Client: The target is ribonuclease VapC from Opitutae.

Target sequence: MTAHYHLDANVVLRFLRNDDPKQSPAAARLFARAKDGKVELSITAVTVAEIFYVLARIYKHARPEAASLILPLCQSAIVGVEQRHRVLDALHRVAKANVDFGDAYLAATAAEHGEQIASFDRDLQAFTDVTTVVPA

Starting nanobody: EVQLVESGGGLVQPGGSLRLSCTTSTSLIYFQEMGWYRQAPGKQRELVASISLAGTTKYADSMKGRFTISRDNARNTVFLEMNNLTTEDTAVYYCNAKDYNWDGDEIDYWGQGTQVTVSS

Folding the sequences together gives this model.
Amino acid sequence: MTAHYHLDANVVLRFLRNDDPKQSPAAARLFARAKDGKVELSITAVTVAEIFYVLARIYKHARPEAASLILPLCQSAIVGVEQRHRVLDALHRVAKANVDFGDAYLAATAAEHGEQIASFDRDLQAFTDVTTVVPA
Amino acid sequence: EVQLVESGGGLVQPGGSLRLSCTTSTSLIYFQEMGWYRQAPGKQRELVASISLAGTTKYADSMKGRFTISRDNARNTVFLEMNNLTTEDTAVYYCNAKDYNWDGDEIDYWGQGTQVTVSS
Repeated sequence: MTAHYHLDANVVLRFLRNDDPKQSPAAARLFARAKDGKVELSITAVTVAEIFYVLARIYKHARPEAASLILPLCQSAIVGVEQRHRVLDALHRVAKANVDFGDAYLAATAAEHGEQIASFDRDLQAFTDVTTVVPA
Repeated sequence: EVQLVESGGGLVQPGGSLRLSCTTSTSLIYFQEMGWYRQAPGKQRELVASISLAGTTKYADSMKGRFTISRDNARNTVFLEMNNLTTEDTAVYYCNAKDYNWDGDEIDYWGQGTQVTVSS
């Protein structure tokens, strides 16, 4: 029998930063059990966005840097990622175009469906594979 | 099995520089912290520098400003840039990775060490 946990952002952040003497080792042990197949871990797209926000806005990582810290975890076998292909596409878009994760996820969603984006945000013009329509 | 392979050690004159590399056999994402330690003859192994997954660094006080730790996750490699070396920096330098087994026990992985000798 394999337990299944849904990760919150703080567990992932304690693991990545190793900045709490109790919680960071506990997070590392949880990830070690998942690496060994003893538990299953999942993460939602919303939680990925929260981790990105905290890394970029609270811990002041550049957006491409924050994406590069998250990407290997989401690519790994130790975490099941909600909408994995879309989340990975969004993270790659952040790394390439230096945009927020929310905008990148929007672009990834539109690209997946072959559809357009309605937005006032000029940063979305960086994504040449999707059309952004500015509402008039 | 996790293997750590150090390189870049050698003989250098006082005031010189060296860059140490440590390559792991597995992804760095699984190690919460990696670091460099050193051991001079007759002394205990001591921390030189460490770096977290998020890139937060820690240095022993005597190394601040002279040594820089960094990581390249794509190449599974951690580096130590050593500048303004003195004879007191002569030691075997060991790469360290901190992990946990599935029972929750902390595991330290160590490389074989690379000799750094600072001499005229």

Consultant: All structures and effects on binding here are computed predictions, with nothing measured.

Client: What does D99N, in the nanobody's CDR3, do in the first round?

Consultant: It is predicted to destabilize the complex greatly, so the starting design remains the incumbent. D99 forms a salt bridge with target K35, and the mutant has no reliable pose. Asparagine is similar in size but neutral, which suggests that the charge matters.

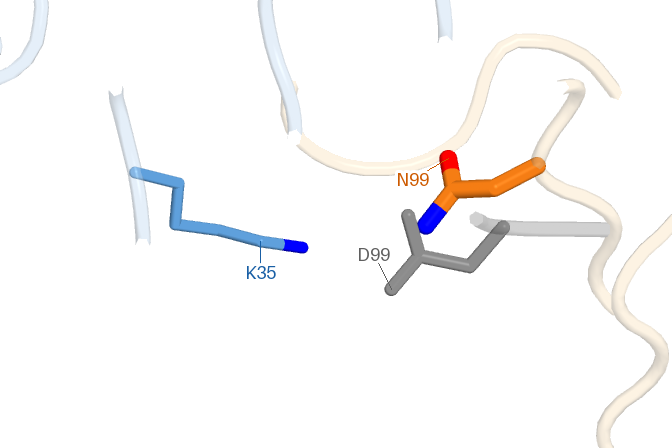
D99N near target K35, overlaid on the earlier pose, with the old side chain gray, the new one orange and the target blue. Throughout, dashed lines are the polar contacts of just the one model drawn; the discussion ignores those that don't recur across predictions.

Client: And I29T in CDR1?

Consultant: That ranks worse and is dropped. I29 rests against target P72, while the threonine variant cannot be placed with confidence. A smaller, more polar side chain probably covers the proline ring less well.

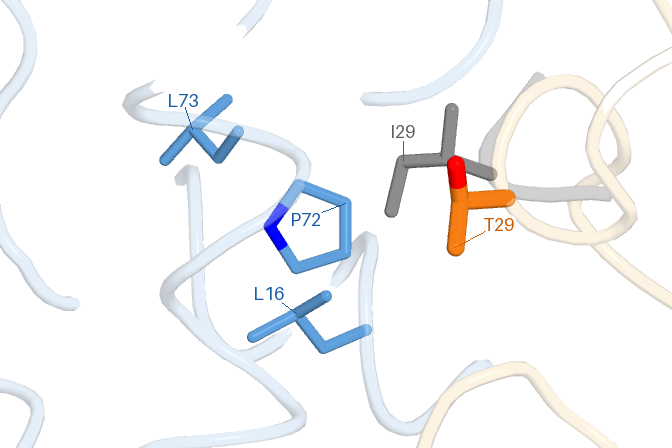
I29T with target L16, P72 and L73.

Client: How does N101V fare in CDR3?

Consultant: It ranks far worse, and the incumbent stays. N101 only grazes target A32 and D36, and the mutant's pose is uncertain, so the contacts don't explain a loss this large.

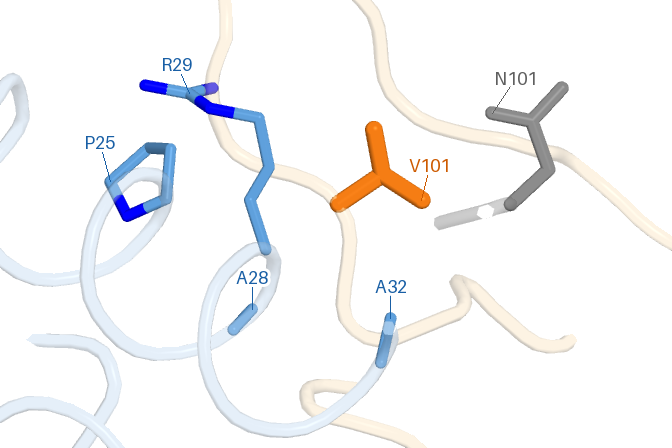
N101V overlaid on the earlier pose, near target P25, A28, R29 and A32.

Client: What about Y30D in CDR1?

Consultant: The mutation is predicted to destabilize the complex and is discarded. Y30 lies against target K35 and I78, and no dependable arrangement emerges with aspartate. Although an acid could pair with lysine, this spot seems to favor a broad ring covering nonpolar atoms.

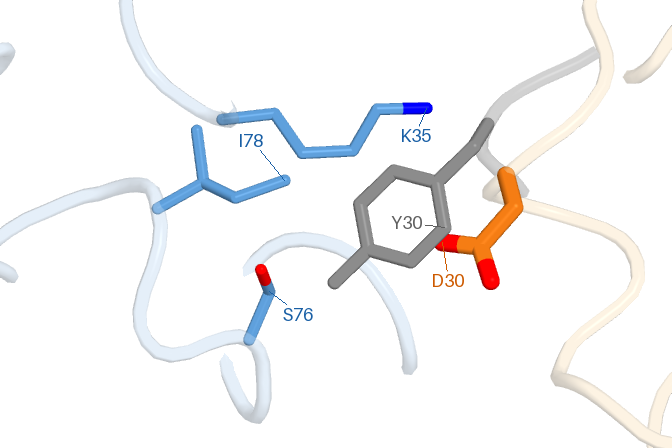
Y30D with target K35, S76 and I78.

Client: Back in CDR3, what happens with Y100K?

Consultant: It ranks far worse, so tyrosine stays. Y100 covers P25, A28 and R29 on a target helix, whereas the lysine variant has no convincing placement. Losing the ring probably costs packing, and a positive charge near R29 may add repulsion.

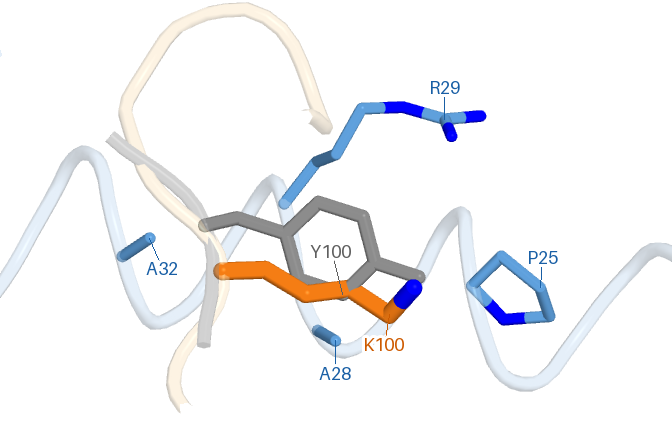
Y100K with target P25, A28, R29 and A32.

Client: And Y100M?

Consultant: This one ranks worse than the incumbent and is set aside. Its pose is too uncertain to assign contacts. Methionine is hydrophobic, but a thin, flexible chain may only partly replace a flat ring against that helix.

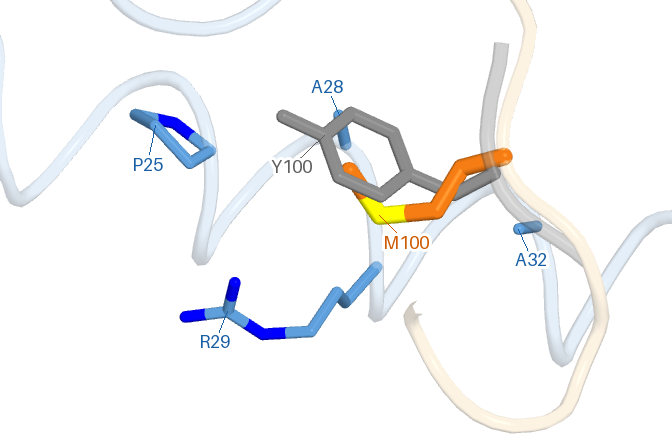
Y100M with target P25, A28, R29 and A32.

Client: What comes of G104A, also in CDR3?

Consultant: A large destabilization is predicted, so glycine is retained. G104 just brushes target R29, and the alanine variant cannot be positioned reliably. The contacts offer little explanation, though the loop might need a backbone shape that glycine adopts more easily.

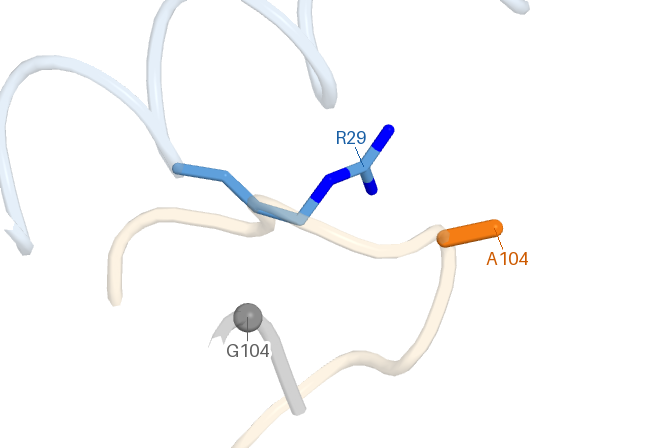
G104A overlaid on the earlier pose, near target R29.

Client: How about its neighbor, with D103E?

Consultant: It ranks better and becomes the incumbent. Neither aspartate nor glutamate holds a steady contact with the target here. The mutation keeps the charge and lengthens the side chain by one carbon, but the contacts don't account for the gain.

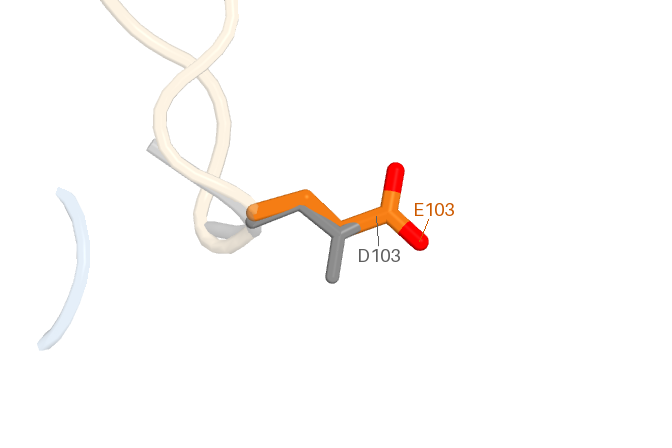
D103E, with no target residue near enough to draw.

Client: What does Y100I do on that background?

Consultant: It is predicted to destabilize the complex severely and is not kept. The tyrosine's fit against target P25, A28 and R29 gives way to an unresolved pose. With lysine, methionine and isoleucine all losing, the likely requirement is tyrosine's shape and reach, beyond simple hydrophobicity.

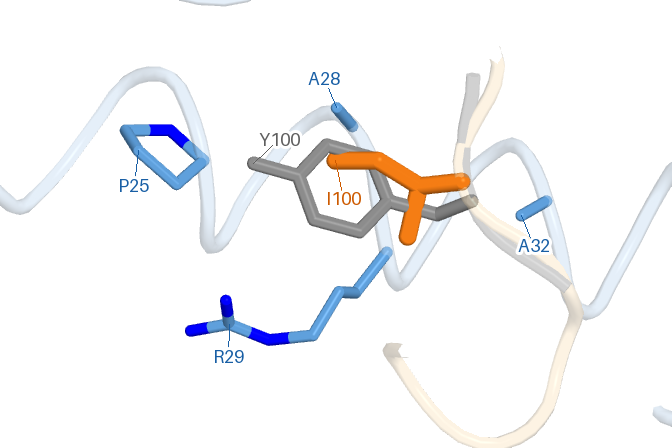
Y100I with target P25, A28, R29 and A32.

Client: And W102S in CDR3?

Consultant: The ranking is about level, so the incumbent keeps tryptophan. W102 leans on target R33, D36 and K38. Serine loses R33 but still touches D36 and K38 and hydrogen bonds to both, while binder E103 gains a salt bridge to target K38. These polar contacts may offset the lost ring.

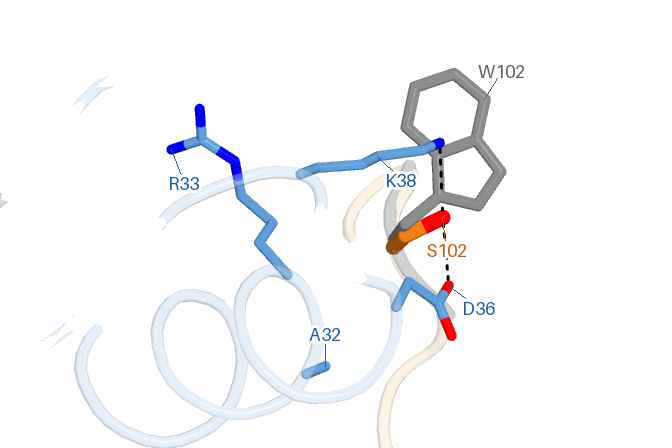
W102S with target A32, R33, D36 and K38.

Client: Returning to CDR1, how does I29N do?

Consultant: It ranks far worse, leaving the incumbent in place. Isoleucine's contact with target P72 has no clear counterpart, because the mutant's placement is unreliable. Both polar replacements lose, and threonine perhaps loses less because it retains isoleucine's branching and a methyl group.

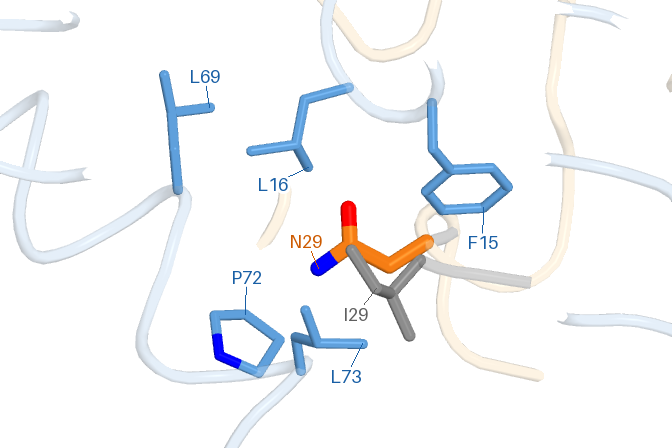
I29N overlaid on the earlier pose, near target F15, L16, L69, P72 and L73.

Client: What is the result for T56V in CDR2?

Consultant: It is predicted to stabilize the complex, making D103E/T56V the incumbent. T56 hydrogen bonds to the backbone of target R17, and valine packs against that residue instead. The two have similar shapes, so nonpolar contact may be worth more here than a hydroxyl that must shed water to bond.

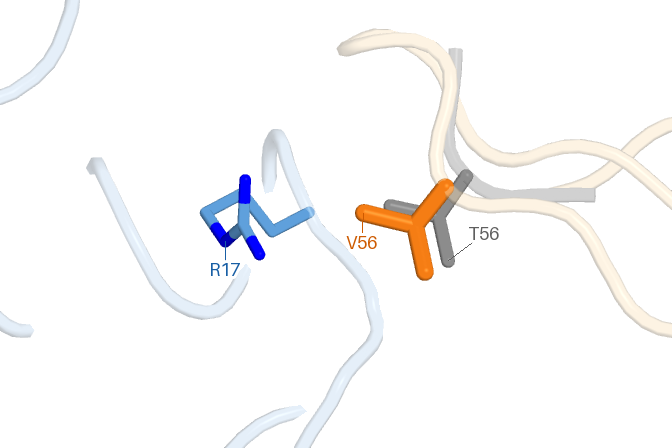
T56V with target R17.

Client: And W102S, now with V56 present?

Consultant: Again the ranking hardly moves, and W102 stays. Both side chains touch target D36 and K38, with serine adding hydrogen bonds to each. The position appears to accept either aromatic bulk or a small hydroxyl.

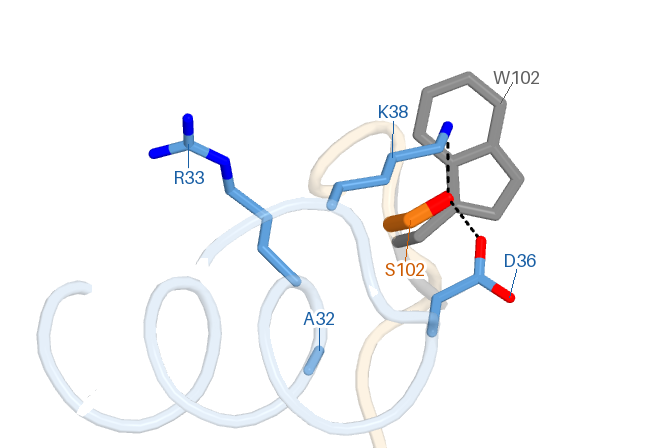
W102S beside target A32, R33, D36 and K38.

Client: What does the round with A54Q in CDR2 show?

Consultant: The mutant ranks far worse and is dropped. A54 nestles against target L16 and R17 and makes a backbone-to-backbone hydrogen bond with L16. Glutamine yields no trustworthy pose, plausibly because its longer side chain won't fit where the backbones approach so closely.

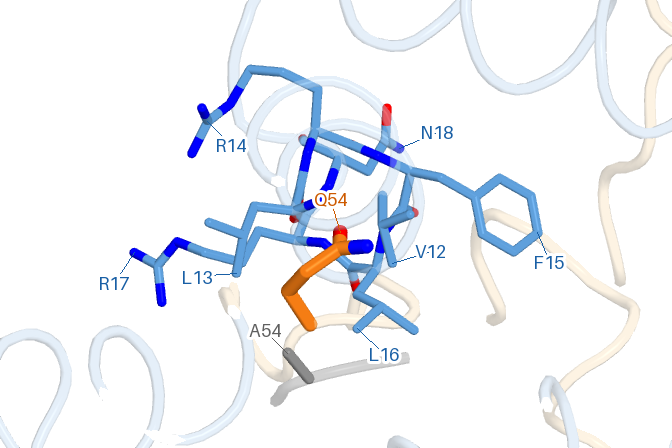
A54Q overlaid on the earlier pose, with target residues V12 through N18.

Client: And G55L, next door?

Consultant: It ranks better and joins the incumbent. Glycine has no lasting target contact, whereas leucine reaches target H61, E65 and L69, probably covering surface that was unused. Binder Q32 also gains a hydrogen bond to target N18, which may contribute.

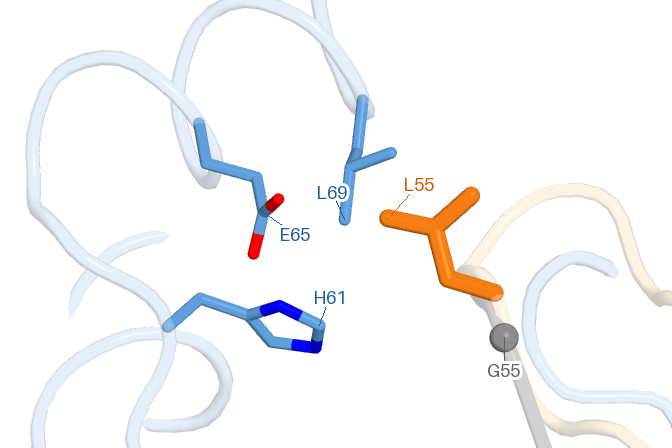
G55L with target H61, E65 and L69.

Client: Which design is best overall?

Consultant: T56V/G55L/D103E, which ranks far better than the start and has a confidently predicted interface.

Its sequence: EVQLVESGGGLVQPGGSLRLSCTTSTSLIYFQEMGWYRQAPGKQRELVASISLALVTKYADSMKGRFTISRDNARNTVFLEMNNLTTEDTAVYYCNAKDYNWEGDEIDYWGQGTQVTVSS

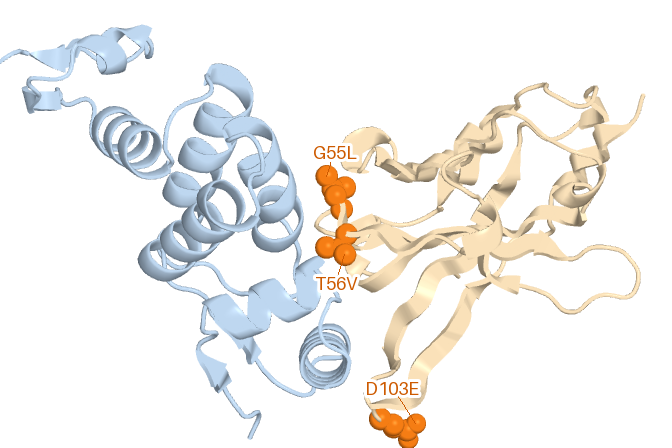
The final complex, with the target pale blue, the binder pale orange and the side chains from G55L, T56V and D103E as orange spheres.

Client: So what does this target want from a binder?

Consultant: The predictions favor nonpolar packing supported by a few specific polar contacts. In CDR1, that means hydrophobic I29 on target P72 and L73, and aromatic Y30 on target K35 and I78. Binder Q32 and E33 hydrogen bond to target N18, though no round varies them.

In CDR2, S52, L53 and A54 hydrogen bond to the backbone of target L16. The favored pattern is a small side chain at 54, followed by hydrophobic ones: leucine at 55 reaching target H61, E65 and L69, and valine at 56 against target R17.

In CDR3, the predictions prefer an acid at 99 for target K35 and tyrosine at 100 against the helix. Position 102 takes tryptophan or serine about equally. N101, E103 and G104 are preferred to the alternatives tried, for reasons the contacts leave open.

The changes to avoid, on these predictions, are polar replacements at 29, loss of the rings at 30 or 100, added bulk at 54 or 104, and removal of the charge at 99.